# Designing a nanobody against a histidine phosphatase family protein

Target, a histidine phosphatase family protein: MPSASTRVFMVRHGATVLGAEDRFAGATDVPLSEDGRAQARRLAIRLQKEQLVGVYASPLGRAVETARILSEPHGLTLQTRDGLREISHGRWEQLTRREVEERFPAEAAEWEKDPYTFAPSGGESGLTVTARALPVLIDLVRAHVAETILVVSHKATIRLLLSSLLGFDARRYRDNLDLKPASLSVVDFKNPGAARLTLFNDTSHYDQIPNIPQSQLSKTWNSETEGDKESNH

Starting nanobody, numbered sequentially like the target: QVQLVESGGGLVQPGGSLRLSCAASGFDFDEALMNWYRQVPGQGLEWVTSIFGTGSALYADSVKGRFTVSRDNPKSTVSLQMNSLKPEDTGVYYCMAEQALVGATEHWGQGTQVTVSS

Backbone model:
């Protein structure tokens, strides 16, 4: 192994209680569900033989609990970094997407166009999140030359970090990247400016191998029915 | 082919102790995460504790300081020492083994009854 490479295991926290999954959670401190804790335990088994030297997490409780579970087989004490917290959605917090579209249609439209520069009232843009999260990650990379660390954060923050590191269009971070609860992504750094994504959004520690589906939903409506796009009225 | 057999349950007064055992066979025990769950009357299945192959362990808040999980890898056994038992600890205790690689796999024992009653 090149001795200068830093390996970062990037983990999204485990699943949270169901209502929160359907609502904008952001800065709201929603706890892990039991399923989320089980996901984290399975990831802990997966990583138990890795030579981790540090575990870093967002200070939000769901990330801290995930990191605590992941750190246990390694005998490490997790450390928090405020910059790794989730994007704040401001006044949208705890609302569903439909409720936001009904109550704040102009904000919802701006967010759909450009979530990187737009922030709902009291919230953060993707740019703001990147500005606080990326320096934290880069400082950790500099502190851990030729070492392996674990970073536990959130869906938007990780997607924004990856977009910046890999040169994706940050305005489309929500469109380009998905990220499942307790998923594992791996980024190797030759130096702080040279990142390589070697694994993305992997959940094989808790998912069954996907049945390669003949998807009935994708076959039935959006291909053959839309071939007849005339509205019947 | 995979078998998990729990033993050591019984009736005990509040404040008493029990030691549960789980004998395992048919899989790579040393690499597996071994778990104890309990089914409490009127409630669903509740996670109690987990122990990694290395012996490092996690506990539910409700049992921390009272329960101690251990494993003997050469004998493929897991033990749960339960001290300072309370009536709310009453339930059926299940041993469960899980391996994290490809296709999340859970193997469950038959359960052993623990009753804490005066």
């Amino acid at each position: 192994m090149p001795s200068a490479s830093t390996r970062v295991f990037m983990v999204r926290h485990g699943a949270t209680v169901l209502g929160a999954e359907d609502r904008f959670a952001g800065a709201t401190d929603v706890p892990l569900s039991e399923d989320g804790r089980a996901q984290a335990r399975r990831l802990a088994i997966r990583l138990q033989k890795e030579q981790l030297v540090g575990v870093y997490a967002s200070p939000l409780g769901r990330a801290v609990e995930t990191a605590r579970i992941l750190s246990e087989p390694h005998g490490l004490t997790l450390q928090t970094r405020d910059g790794l917290r989730e994007i704040s959605h401001g006044r949208w917090e705890q609302l569903t997407r439909r409720e936001v579209e009904e109550r704040f249609p102009a904000e919802a439209a701006e967010w759909e166009k450009d979530p990187y520069t737009f922030a709902p009232s009291g919230g953060e843009s993707g740019l703001t999140v990147t500005a606080r999260a990326l320096p934290v990650l880069i400082d950790l990379v500099r502190a851990h030359v030729a070492e392996t660390i674990l970073v536990v954060s959130h869906k938007a923050t990780i997607r924004l970090l990856l977009s910046s590191l890999l040169g994706f269009d940050a305005r489309r971070y929500r469109d380009n990247l998905d990220l499942k609860p307790a998923s594992l992504s791996v980024v190797d750094f030759k130096n702080p400016g040279a990142a390589r994504l070697t694994l993305f959004n992997d959940t094989s520690h808790y998912d069954q191998i996907p049945n390669i589906p003949q998807s009935q939903l994708s076959k039935t409506w959006n291909s053959e029915t839309e071939g007849d796009k005339e509205s019947n009225h | 082919q995979v078998q998990l057999v729990e033993s050591g349950g019984g009736l005990v007064q509040p404040g008493g102790s029990l030691r549960l055992s789980c004998a395992a066979s048919g899989f790579d025990f040393d690499e597996a995460l071994m778990n104890w769950y309990r089914q409490v009357p009127g409630q669903g299945l509740e996670w109690v504790t987990s122990i990694f192959g290395t012996g490092s362990a996690l506990y539910a808040d409700s049992v921390k300081g009272r329960f101690t999980v251990s494993r003997d890898n050469p004998k493929s056994t897991v033990s749960l020492q339960m001290n300072s038992l309370k009536p709310e600890d009453t339930g059926v205790y299940y041993c469960m083994a899980e391996q994290a690689l490809v296709g999340a796999t859970e193997h469950w024992g038959q359960g052993t009854q623990v009753t804490v009653s005066s």

All structures and binding outcomes here are predictions, with no experimental affinity measurements behind them.

## The loops facing the target's helices

Problem: Is predicted binding better after F52->L in the binder's CDR2, or not?

Solution: Not. It is much worse. In the baseline, the starting design, F52 rests against target A44, E72 and P73. With leucine, no reliable binding arrangement emerges, suggesting that this patch depends on phenylalanine's particular shape.

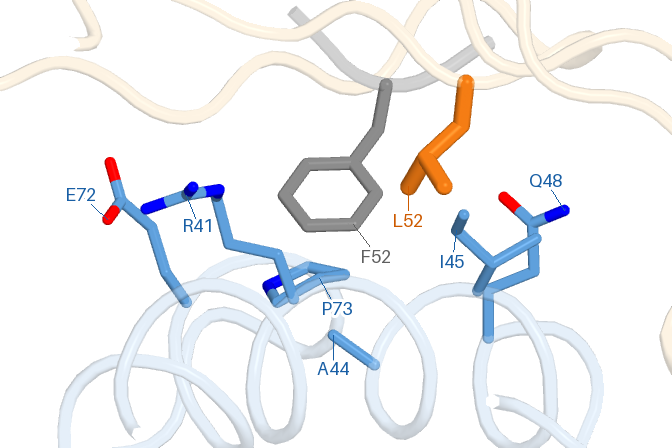
F52->L near target A44, E72 and P73, with the old side chain gray, the new one orange and target residues blue. Throughout, dashed lines are the polar contacts of just the one model drawn; the text counts only contacts that most of the models share.

Problem: If you tried E98->P in the binder's CDR3, what outcome would you anticipate?

Solution: A steep predicted decline. E98 forms a salt bridge with target R42, and the proline variant cannot be placed with confidence. Proline removes the charge and constrains the backbone; either could be responsible.

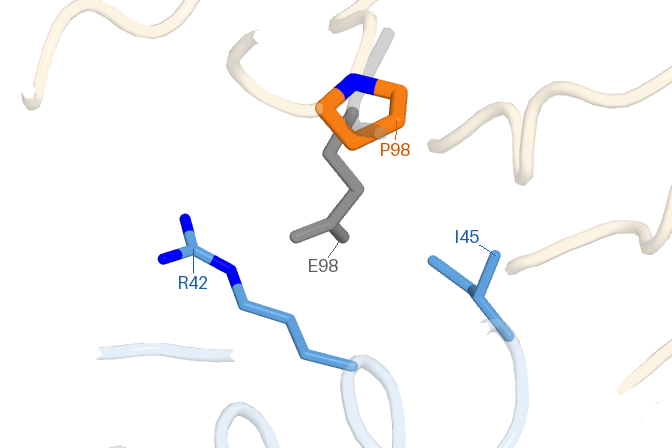
E98->P, laid onto the earlier design's pose, near target R42 and I45.

Problem: Would the L33->G variant, in CDR1, bind better or worse than the baseline?

Solution: Better, by prediction, so it becomes the baseline. L33 lies against target R41 and I45, whereas glycine only grazes I45. Binder Y37 loses its hydrogen bond to R41, but binder G53 gains a backbone hydrogen bond to target Q48, and binder E98 now meets I45. Removing bulk may let the neighboring loops settle closer.

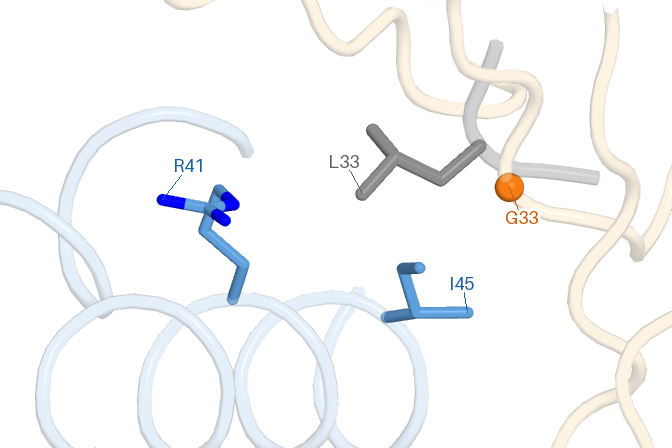
L33->G beside target R41 and I45.

## CDR2 packing and CDR3 charge

Problem: Say we engineer L58->F into the binder's CDR2. Gain, loss, or no real change?

Solution: A large predicted loss. Both side chains contact target R41, I69 and E72, and binder A100 even gains contact with target R46. The contacts do not explain the drop, though a rigid ring may fit less comfortably than leucine.

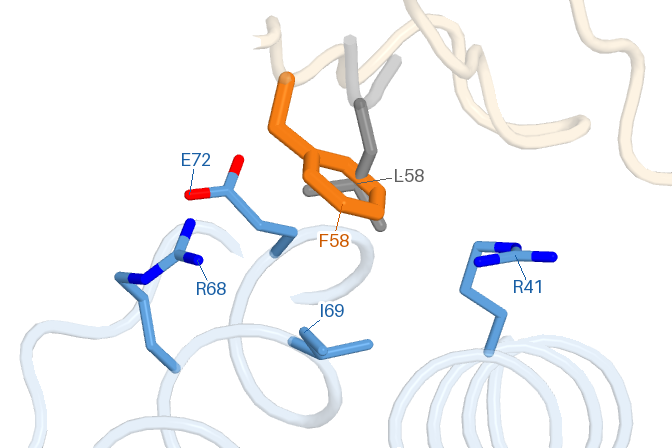
L58->F among target R41, R68, I69 and E72.

Problem: Does F52->S improve the binder's predicted binding, or not?

Solution: It does not; the variant is far worse. The baseline's F52 covers target A44, I45, E72 and P73, while serine yields no dependable complex. A small polar group probably cannot cover this largely nonpolar patch.

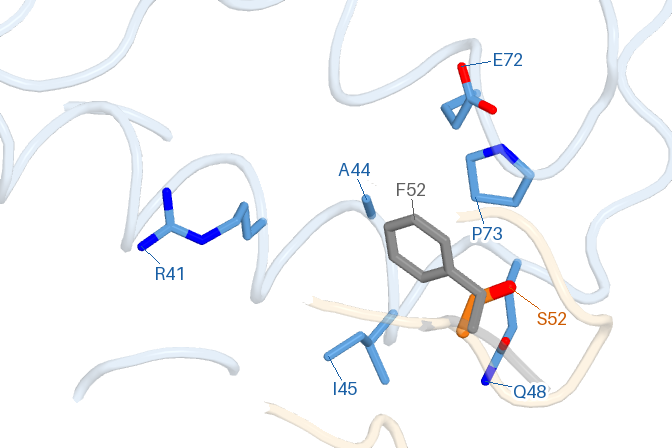
F52->S, laid onto the earlier design's pose, near target A44, I45, E72 and P73.

Problem: What would you anticipate from E106->D in the binder's CDR3?

Solution: A predicted improvement, which joins L33->G in the baseline. E106 both leans on target R42 and forms a salt bridge with it. Aspartate keeps only the bridge, while binder V102 gains contact with target S204. The shorter acid may hold the charge pair while letting the loop shift.

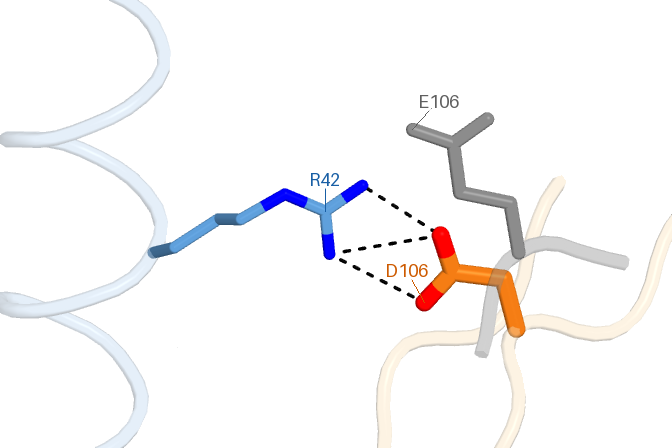
E106->D beside target R42.

Problem: Would the binder with L58->Y fare better or worse than the baseline?

Solution: Much worse, according to the prediction. In this baseline, L58 contacts target R41 and E72. Tyrosine adds target I69, and binder A100 picks up target I45. As with phenylalanine, extra contact does not help, which suggests a poor fit for rings.

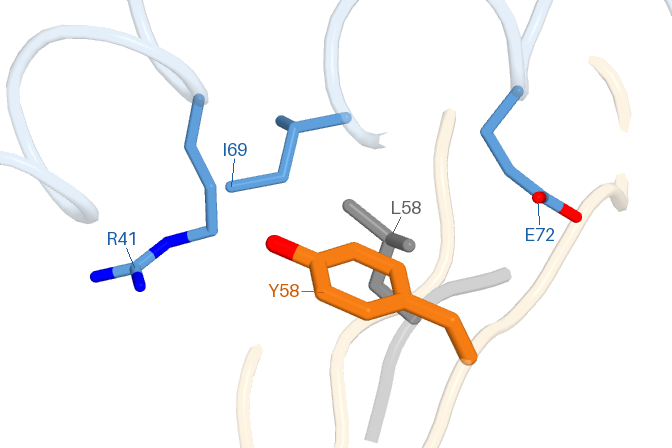
L58->Y among target R41, I69 and E72.

## Binder positions 100 and 52

Problem: Say we put A100->V into the binder's CDR3. Gain, loss, or no real change?

Solution: No real change is predicted, so alanine stays. Both residues only brush target I45, R46 and Q48. This position probably sits too loosely against the target for a little added bulk to matter.

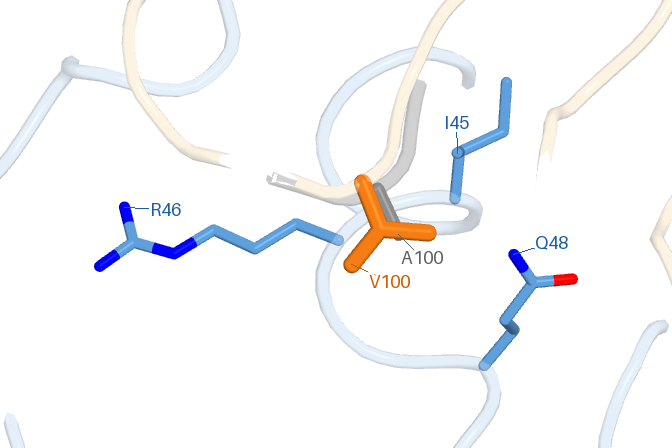
A100->V near target I45, R46 and Q48.

Problem: Is the binder better after F52->Y, or not?

Solution: Not; predicted binding is far worse. F52's contacts with target A44, I45, E72 and P73 give way to an uncertain placement. Tyrosine adds only a hydroxyl, so the site may lack room or a hydrogen-bond partner for it.

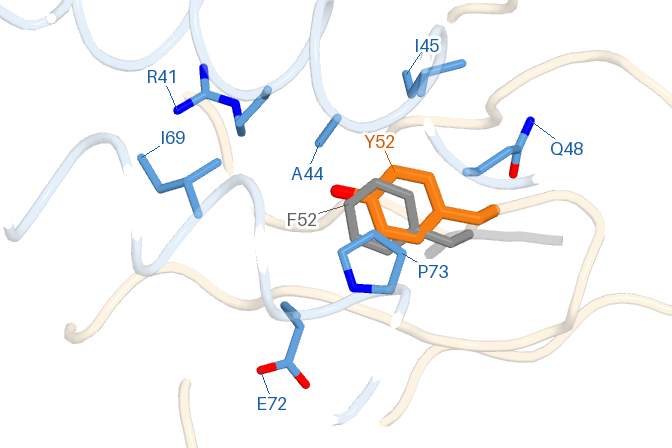
F52->Y near target A44, I45, E72 and P73.

Problem: If you tried A100->K in the binder, what would you expect?

Solution: Essentially no change in predicted binding, and the baseline stands. Alanine's glancing contacts with target I45, R46 and Q48 become firmer contact with R46 alone. Even a positive charge beside arginine is tolerated, perhaps because lysine's tip can reach solvent.

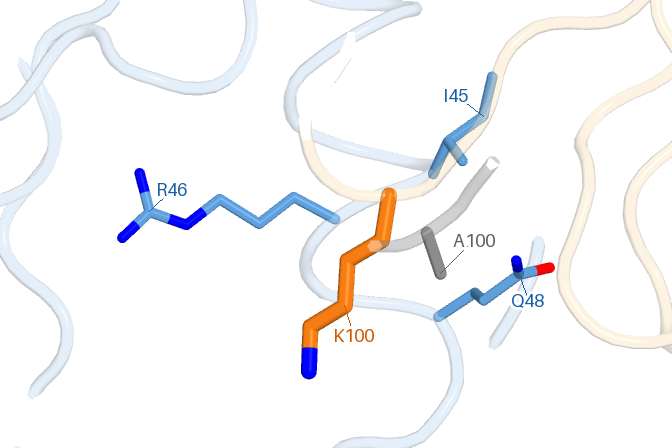
A100->K near target I45, R46 and Q48.

## Along CDR2

Problem: Would the L58->H variant bind better or worse than the baseline?

Solution: Far worse, as modelled. L58 sits against target R41 and E72, but histidine leaves the binder without a convincing position. Polar and nonpolar rings alike fare badly, pointing to a preference for leucine's branched, aliphatic shape.

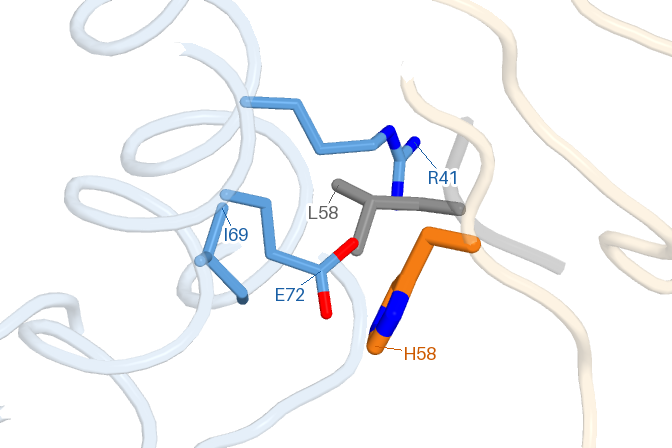
L58->H among target R41, I69 and E72.

Problem: Say we engineer F52->W into the binder. Gain, loss, or no real change?

Solution: A heavy predicted loss. Where F52 fits against target A44, I45, E72 and P73, tryptophan gives no trustworthy arrangement. Smaller, larger and more polar replacements all fall short, implying a close match to phenylalanine.

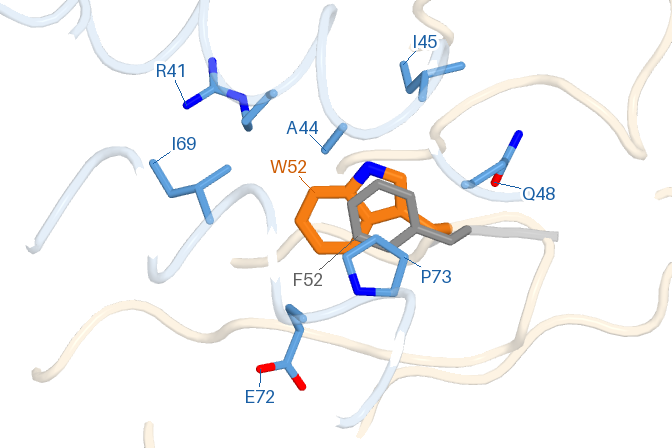
F52->W near target A44, I45, E72 and P73.

Problem: Is predicted binding better after A57->V in the binder, or not?

Solution: No, it is much worse. Alanine and valine both make only faint contact with target E72, so the contacts offer no explanation. A branched side chain might disturb neighboring binder residues S56 and L58.

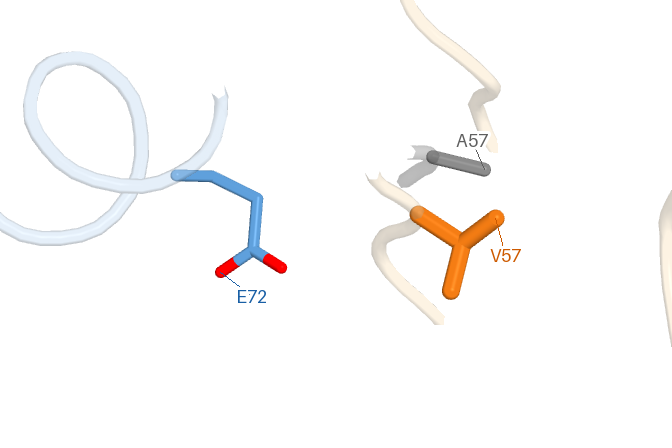
A57->V near target E72.

Problem: What outcome would you anticipate for S50->T in the binder?

Solution: A predicted improvement, and the change is kept. Serine lightly touches target R41; threonine grazes both R41 and I45. Its extra methyl group may fill a small gap, though such light contact leaves the reason uncertain.

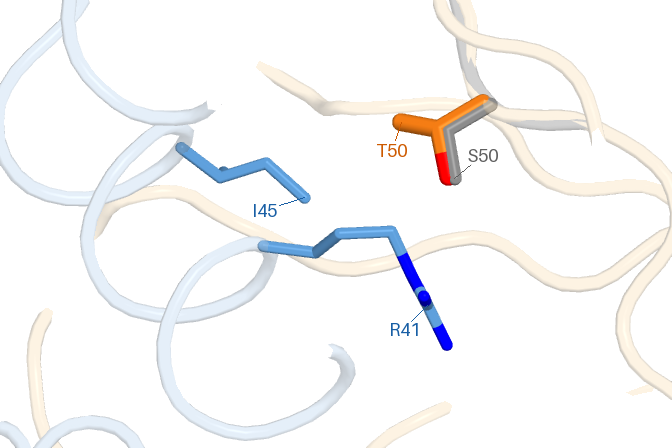
S50->T beside target R41 and I45.

## The whole interface

The best design carries L33->G + S50->T + E106->D. It is predicted to bind far better than the starting nanobody, with a confidently modelled interface.

Final sequence: QVQLVESGGGLVQPGGSLRLSCAASGFDFDEAGMNWYRQVPGQGLEWVTTIFGTGSALYADSVKGRFTVSRDNPKSTVSLQMNSLKPEDTGVYYCMAEQALVGATDHWGQGTQVTVSS

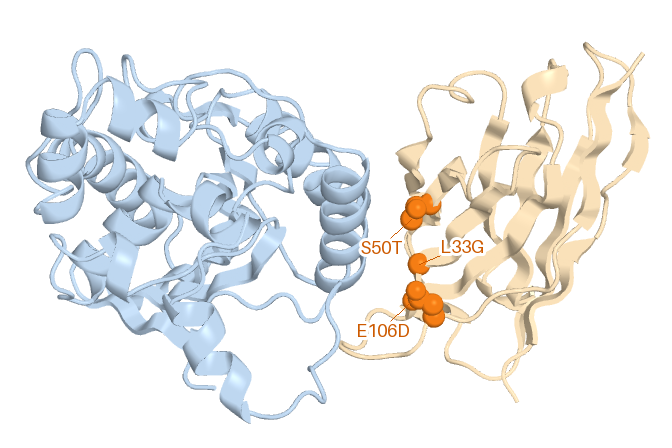
The final complex, with the target pale blue, the binder pale orange and side chains that differ from the start as orange spheres.

## What this target wants from a binder

The predictions favor precisely sized nonpolar side chains against the target's helices: phenylalanine at binder position 52, over target A44, I45, E72 and P73, and leucine at 58, against target R41, I69 and E72. They also favor acids facing target R42, with glutamate at binder position 98 and the shorter aspartate at 106. Near target I45, glycine is preferred to leucine at binder position 33, and threonine to serine at 50.

The modelled interface also draws on binder positions never varied here. E31 forms a salt bridge with target K49, E31 and G53 make backbone hydrogen bonds to target Q48, and S56 hydrogen-bonds to the backbone of target E72. Binder W47 lies against target R41, and binder V102 against target R46 and S204.

In the binder, the predictions argue against replacing F52 or placing rings at 58, proline at 98 or valine at 57. Position 100 accepts valine or lysine without predicted benefit. Overall, they favor a well-matched shape and charge over simply adding contacts.